Designing a small binder against a bacterial peptidyl-prolyl isomerase

How can a small protein grip a surface made largely of loops? This site on a bacterial peptidyl-prolyl cis-trans isomerase offers proline rings, exposed backbone and scattered charges. A binder must cover the greasy patches while giving any polar group it buries a partner to replace water.

Target: MTPVDSLVITTGKVVLFHYTLRDPAGDVIDTSSEGPPMPYLHGAGNIVPGLETAMSGRAVGEQFEVIVAPEDGYGPRELPGPQSIPRNAFPASAPISAGMQFMAQPPGGPPMPLWIVAVQDDEVVVDFNHPLAGVPLHFTVEVIDIRDATDEEQMHGHPHGPDGTGGHDHGHDHG

Starting binder: QFFDNLKIESVDDPDFDFEKEIKLLRKYLKKNEKEKLDEELIKYIKKSLRFLFDYFRRKYRKKR

The two are predicted to dock like this:
Amino acid sequence: MTPVDSLVITTGKVVLFHYTLRDPAGDVIDTSSEGPPMPYLHGAGNIVPGLETAMSGRAVGEQFEVIVAPEDGYGPRELPGPQSIPRNAFPASAPISAGMQFMAQPPGGPPMPLWIVAVQDDEVVVDFNHPLAGVPLHFTVEVIDIRDATDEEQMHGHPHGPDGTGGHDHGHDHG
Amino acid sequence: QFFDNLKIESVDDPDFDFEKEIKLLRKYLKKNEKEKLDEELIKYIKKSLRFLFDYFRRKYRKKR
């Protein structure tokens, strides 16, 4: 039996939840409803800050709505916006189409995501802003399950496997 | 030009190693938060980590 505090979302819990995300016009941007619930490790920055704050203290079975301001979501939209780069900057064998996501690493710096906006003959139009930068996020949420994270999940900073309870695994690879 | 020197990888490549990328980004984050030298860089590292967590979760849903 778990203690009472394991019945609510606190730092160090793995949470399984369902959500529907809408833009301010009411259009559905993303939803978990057609598949299994989504896992995250609470307190580890796995989800946008405004949603993580709204999840804190909630119990299994709780349903709620929250509007997350851009500063607590995907941040403000920053300049420059969409930019053209040569197609040969991309791996020659990679399929490239609008809506795809890549990781780009500048020399001496950390990797960062980019999103494909358009593909032209010799150029690819990309955006380093998340597509939802500058957008208030309208979440409808249901808390499905809460469990303690394993020591390994806490060390790695994210849940393991689809529900965070993946198969028995001891002696993880070192590579 | 800045873009000519980027190392660009497809997150859909079967050889793309999410754990390796997360581990690398966490090393950059730990270094920069401890030194408090570049708040803009810390911001981008956190953005990159959230992107990988989002994509990793979506990938697992597709592998049912």

The binder has a short strand, which pairs with a target strand, and two helices. All structures and binding changes here are computational predictions, and none has been measured. Substitutions always refer to the binder, and each mutant is compared with the baseline, the best design so far.

What does Tyr28Ser + Ser48Phe + Arg50Val + Tyr60His do to the starting design?

Prediction: The mutant underperforms severely in silico. In the baseline, Tyr28 in the first helix lies on target Gly109 and Pro110. In the second helix, Ser48 hydrogen-bonds to the backbone of target Pro111, Arg50 rests on target Val48 and Pro49, and Tyr60 grazes target Pro162. The mutant finds no reliable placement, so crowding by Phe48 is only one possible cause.

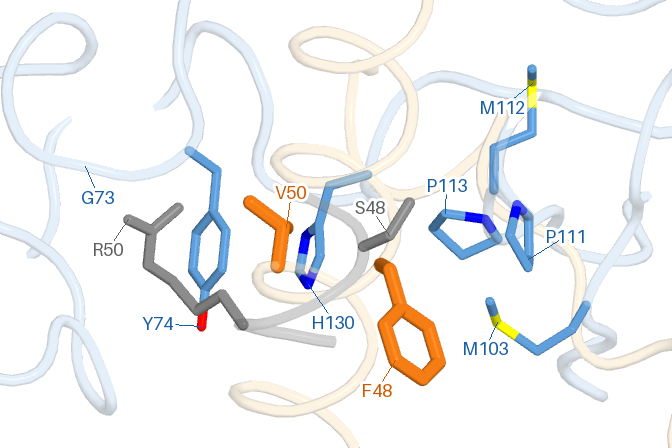
Ser48Phe and Arg50Val overlaid on the baseline pose near target Tyr74 and Pro111, with old side chains gray, new ones orange and target residues blue. These views use one predicted model apiece and draw its polar contacts as dashes; only those that persist from model to model count as bonds in the text.

What about Lys43Leu + Arg64Gln, in the second helix and the tail?

Prediction: It ties with the baseline in silico and is not kept. Leu43 gives up a salt bridge to target Glu78, and Gln64 leaves target Pro36. Those contacts may be worth little, or a new salt bridge from binder Arg61 to target Asp30 may compensate.

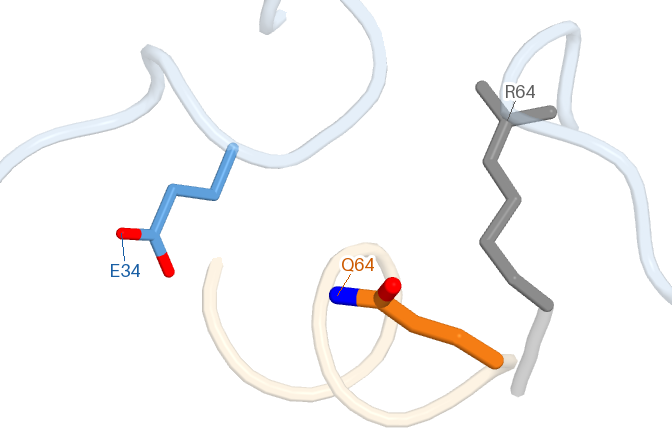
Arg64Gln near target Glu34, with the old binder overlaid on the new pose.

How does Asn5Arg + Tyr60Phe fare?

Prediction: In silico the two designs are about level, so the baseline stays. In the opening loop, Arg5 touches target Pro107 as asparagine does. Phe60, lacking the hydroxyl, settles against target Met38 and Pro162, but the extra packing brings no evident benefit.

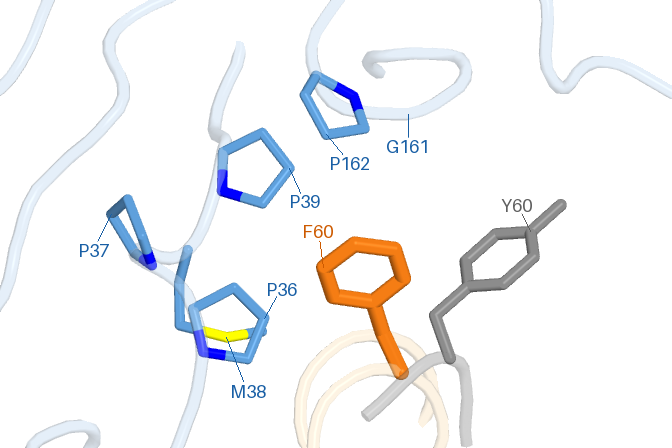
Tyr60Phe beside target Met38 and Pro162.

What follows from Leu6Met + Glu19His + Leu25Ala + Phe56Ile?

Prediction: This combination underperforms by a wide margin in silico. Met6 preserves the opening loop's contacts with target Ala104 and Pro106, and Ile56 loses only a glancing touch. In the first helix, however, His19 drops glutamate's hydrogen bond to target His158, and Ala25 hardly reaches target Pro111, which leucine covers. Either loss could matter.

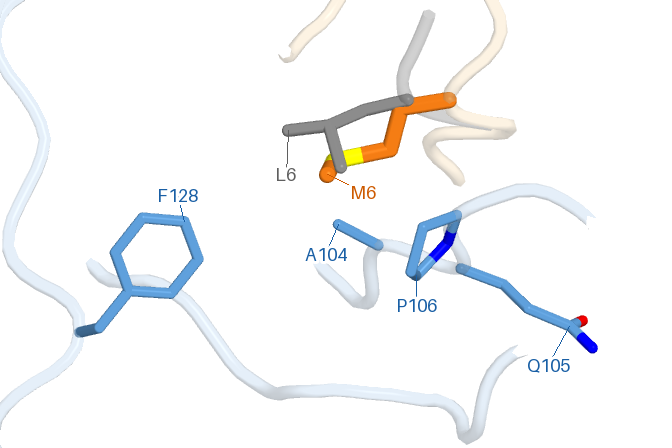
Leu6Met beside target Ala104, Gln105 and Pro106.

And Ser10Phe + Leu24Ile + Arg26Val + Arg57Gln?

Prediction: The mutant heavily underperforms in silico. In the baseline, Ser10 on the strand meets target Phe102, and Leu24 meets target Pro111. Arg26 and Arg57, one on each helix, donate hydrogen bonds to the backbone of target His156 and Asn46, respectively. Shorter side chains might not reach, but without a dependable pose for the mutant the cause remains open.

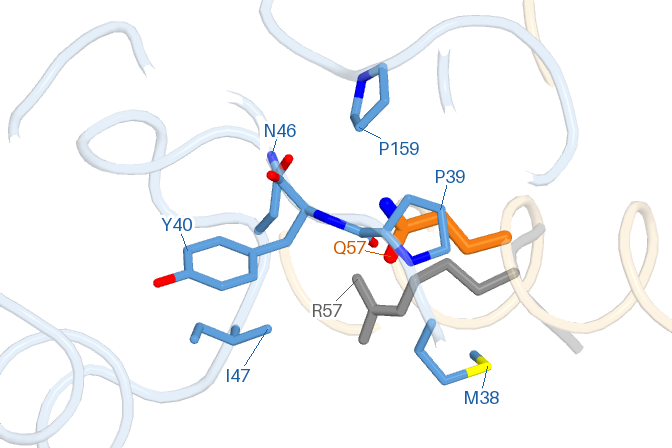
Arg57Gln overlaid on the baseline pose near target Met38, Pro39 and Asn46.

What happens with Tyr28Phe + Tyr44Lys, one in each helix?

Prediction: The pair outperforms the starting design in silico and becomes the baseline. Phe28 loses the hydrogen bond to the backbone of target Gly109 but still lies on Gly109 and Pro110, suggesting that the ring is the useful part. Lys44 gives up tyrosine's hydrogen bond to target Glu78 and makes no lasting contact, though its charge might suit that acidic neighbor. Binder Arg58 and Arg61 also gain polar partners, so neither substitution can claim the credit alone.

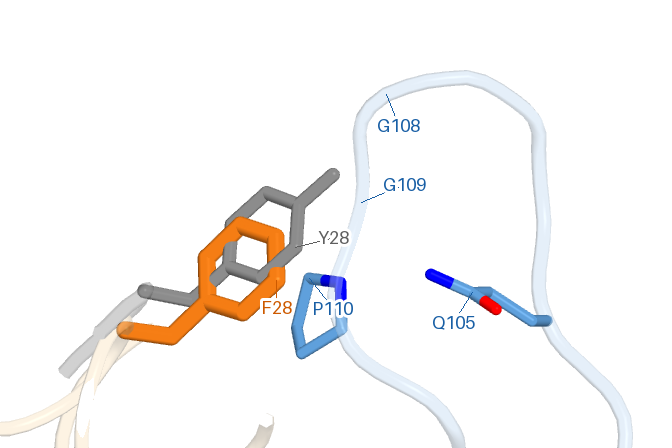
Tyr28Phe against target Gly109 and Pro110.

Where does Val11Ile + Phe18Met leave the design?

Prediction: It roughly matches the baseline in silico and is set aside. Just past the strand, Ile11 touches target Gln101 and Phe102 as valine does. In the first helix, Met18 only brushes target His158, like phenylalanine. Similar hydrophobic side chains appear to do similar jobs here.

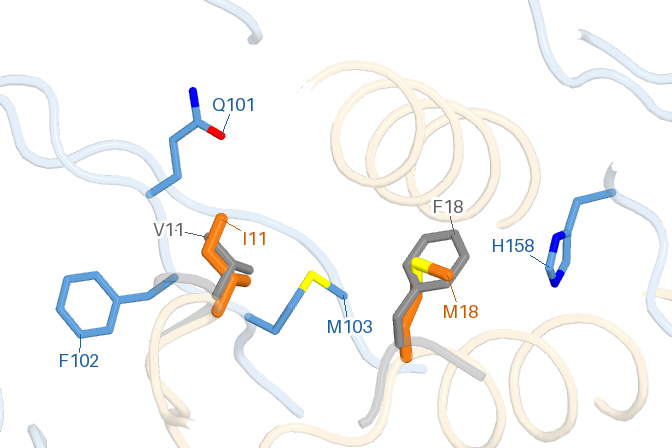
Val11Ile and Phe18Met with target Gln101, Phe102 and His158.

What is the effect of Ile22Tyr + Arg50Ile + Phe53Tyr + Tyr55Gln?

Prediction: This mutant outperforms in silico, and all four substitutions enter the baseline. In the first helix, Tyr22 retains isoleucine's contact with target His158 and adds hydrogen bonds to target Asn46 and the Gly157 backbone. In the second, Ile50 keeps a nonpolar surface against target Ile47 and Val48 without arginine's charge. Tyr53 extends beyond target Asn46 and His158 to Met38, Pro39, Tyr40 and Pro159, hydrogen-bonding to the Pro39 backbone. Gln55 turns a faint touch on target Gln101 into a hydrogen bond. Packing combined with satisfied polar groups plausibly explains the gain, but the shares cannot be separated.

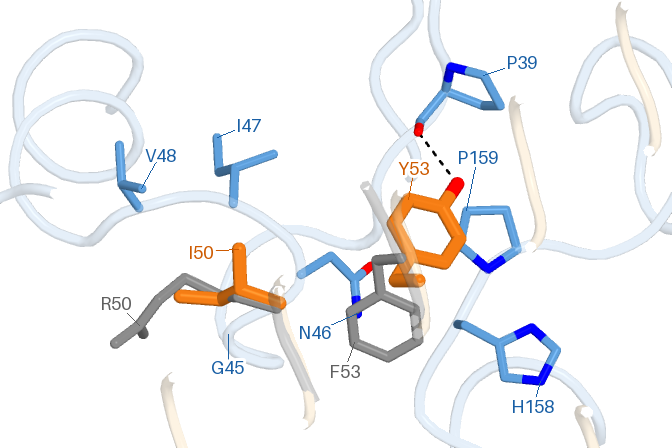
Phe53Tyr and Arg50Ile among target Pro39, Asn46, Ile47, Val48 and His158.

How does the design respond to Leu6Gln + Lys23Arg + Ser48Arg + Tyr53Leu?

Prediction: It underperforms drastically in silico. No trustworthy pose emerges, so only the old contacts offer clues. Leu6 provides nonpolar cover for target Ala104 and Pro106, Tyr53 spreads across several target loops, and Lys23 has no regular partner. Ser48 sits near target Pro111 through Pro113, where arginine, like phenylalanine earlier, may be too large.

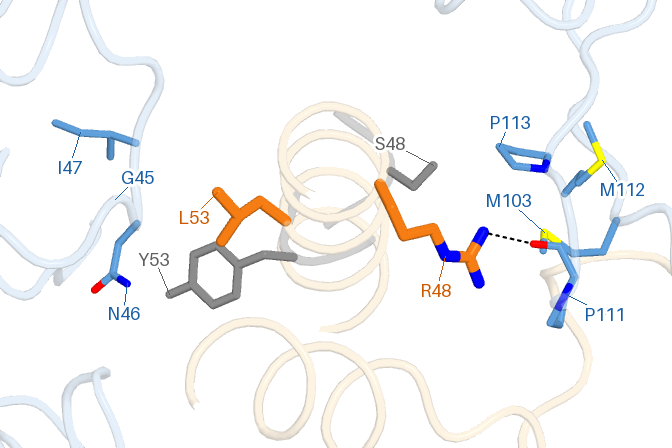
Tyr53Leu and Ser48Arg near target Asn46, Pro111 and Pro113.

Does Phe2Tyr + Glu21Asn change the standing?

Prediction: The result is about even in silico, and the baseline remains. Near the chain's start, Tyr2 loses phenylalanine's contact with target Pro106, which therefore seems dispensable. Asn21 in the first helix skims target Pro111 just as glutamate does.

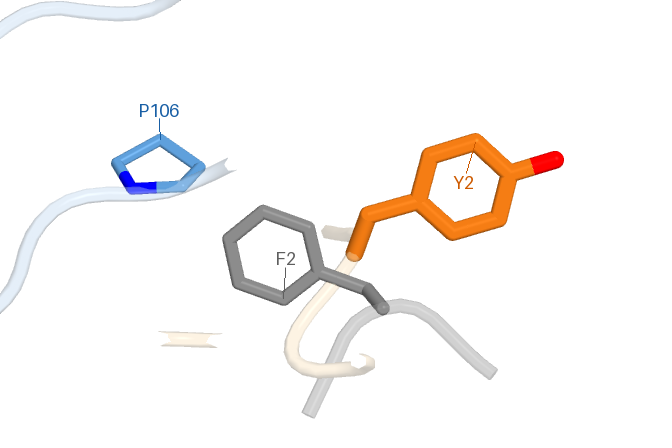
Phe2Tyr near target Pro106.

What comes of Glu9Lys + Tyr22Thr + Arg58Thr + Arg61Phe?

Prediction: The mutant performs on a par with the baseline in silico and is not adopted. Lys9 keeps the strand's pairing with target Met103, which uses backbone atoms and can survive a charge reversal. Thr22 loses tyrosine's contacts, and Thr58 loses the salt bridge to target Asp30. Late in the second helix, Phe61 moves from target Pro36 to Met38, Pro39 and Gly161. That packing may offset the losses, or the lost bonds may be worth less than they look.

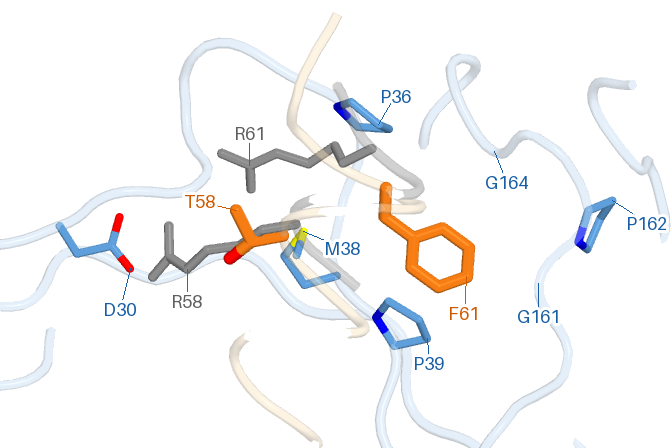
Arg61Phe and Arg58Thr near target Asp30, Met38 and Pro39.

Now what of Glu9Phe + Leu25Arg + Arg57Lys + Arg61Lys?

Prediction: In silico, it underperforms by a long way. Phe9 preserves the strand pairing and adds packing. Arg25 replaces leucine's nonpolar contact on target Pro111 with a backbone hydrogen bond. Lys57 still touches target Met38 but loses arginine's hydrogen bond to target Tyr19 and salt bridge to Asp30, although Lys61 picks up the latter. Lysine may be a poor stand-in for arginine's flat, branched tip, and a charge may sit badly on the proline.

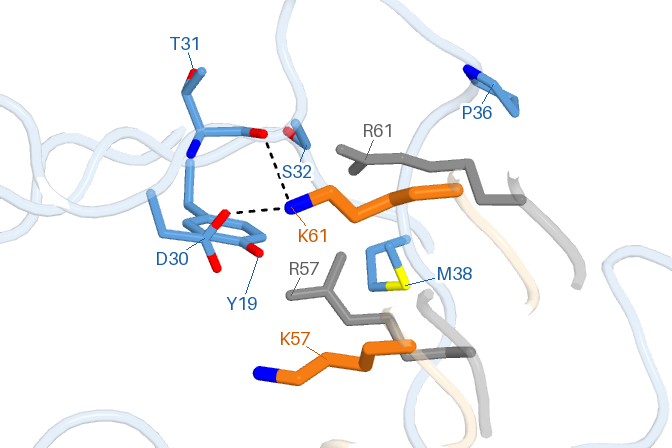
Arg57Lys and Arg61Lys near target Tyr19, Asp30 and Met38.

How does Leu24Asp + Arg58Tyr compare?

Prediction: The pair underperforms in silico. Asp24 abandons target Pro111, and Tyr58 loses the salt bridge to target Asp30, which binder Arg61 takes up. Since an earlier mutant tolerates losing Arg58, suspicion leans toward replacing the hydrophobic Leu24 with a charge, though neither change is tested alone.

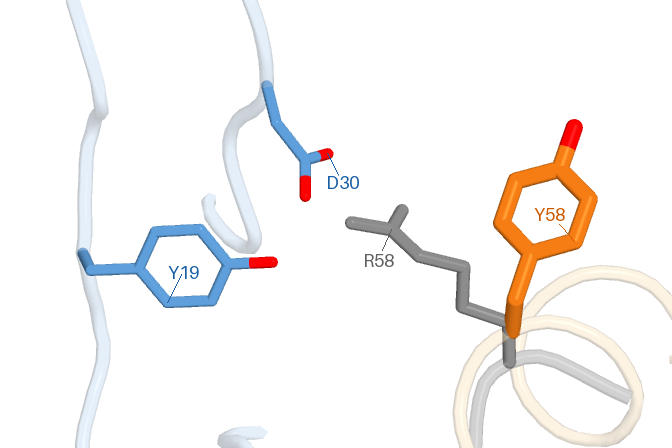
Arg58Tyr near target Tyr19 and Asp30.

What would Leu25Tyr + Phe51Met do?

Prediction: It sharply underperforms in silico. Tyr25 keeps target Pro111 and adds backbone hydrogen bonds and contact with target Met103. In the second helix, Met51 keeps target Pro113 and reaches His130, but loses phenylalanine's contacts with Gln101, Met103 and Trp115. A flexible chain probably fills this hollow less well than a ring, although the bulkier Tyr25 could also disturb the fit.

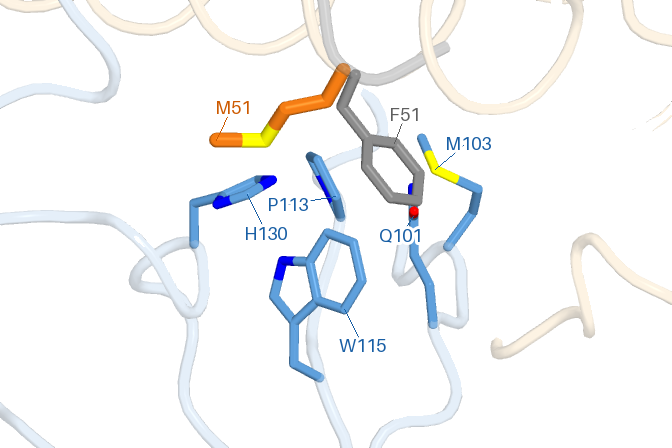
Phe51Met among target Gln101, Met103, Pro113, Trp115 and His130.

And what happens with Phe2His + Tyr53Glu + Gln55Leu + Arg58Gln?

Prediction: It holds level in silico, leaving the baseline in place. His2 leaves target Pro106, Glu53 retains only target Asn46 and His158, Leu55 loses the hydrogen bond to target Gln101, and Gln58 loses the salt bridge to target Asp30. Binder Asp54 gains a hydrogen bond to target Tyr74, but the contacts do not fully explain why so much loss is tolerated.

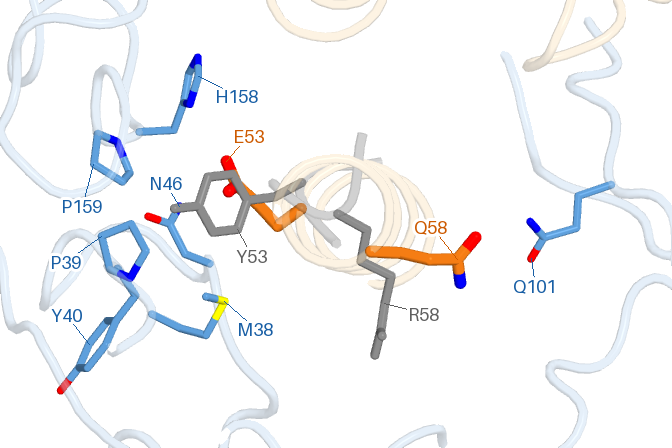
Tyr53Glu and Arg58Gln near target Asn46, Gln101 and His158.

What does Glu19Leu + Glu21Val + Arg57Asn + Arg61Ser bring?

Prediction: This mutant underperforms the baseline in silico. Leu19 touches target His158 without glutamate's hydrogen bond, while Val21 gains packing on target Pro111. Asn57 no longer reaches target Tyr19 or Asp30, and Ser61 scarcely meets target Pro36. The shortened side chain at binder position 57 is a plausible cause, with the change at 19 another.

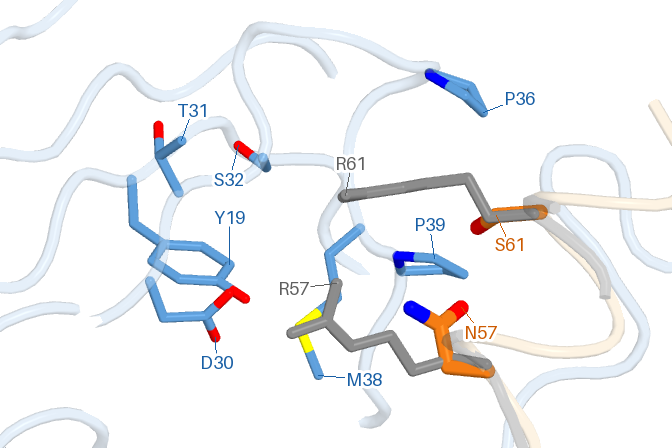
Arg57Asn and Arg61Ser near target Tyr19, Asp30, Pro36 and Met38.

The best design carries Ile22Tyr + Tyr28Phe + Tyr44Lys + Arg50Ile + Phe53Tyr + Tyr55Gln. It far outperforms the starting binder in silico, with a confidently modelled interface.

Final binder: QFFDNLKIESVDDPDFDFEKEYKLLRKFLKKNEKEKLDEELIKKIKKSLIFLYDQFRRKYRKKR

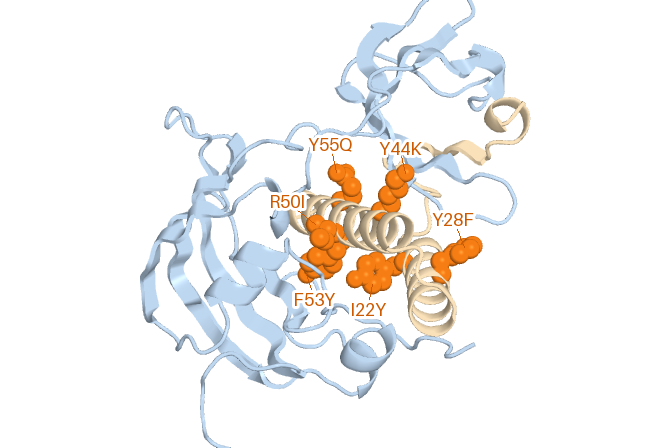
The final complex, with the target pale blue, the binder pale orange and side chains that differ from the start as orange spheres.

So what does this target want? The predictions favor a binder strand paired with the backbone of target Gln101, Met103 and Gln105, with hydrophobic Leu6 and Ile8 packed alongside. They favor nonpolar cover for target Pro110 and Pro111 from binder Leu24, Leu25 and Phe28, and an aromatic ring at binder position 51 against target Met103, Pro113 and Trp115. On the polar side, they favor binder Arg57 reaching target Tyr19 and Asp30, and Glu19 bonding to target His158. Binder Tyr22, Ile50, Tyr53 and Gln55 help as a group, although the tyrosines and glutamine can be replaced in some combinations, as can Phe2 and Arg58.

The predictions argue against bulk at binder position 48, charge at 24 or 25, and giving up Leu25, Phe51 or Arg57. Every mutant combines substitutions, so these warnings remain inferences. In these models, added contacts seldom make up for disturbing the cover on the target's prolines or the arginine that reaches its polar groups.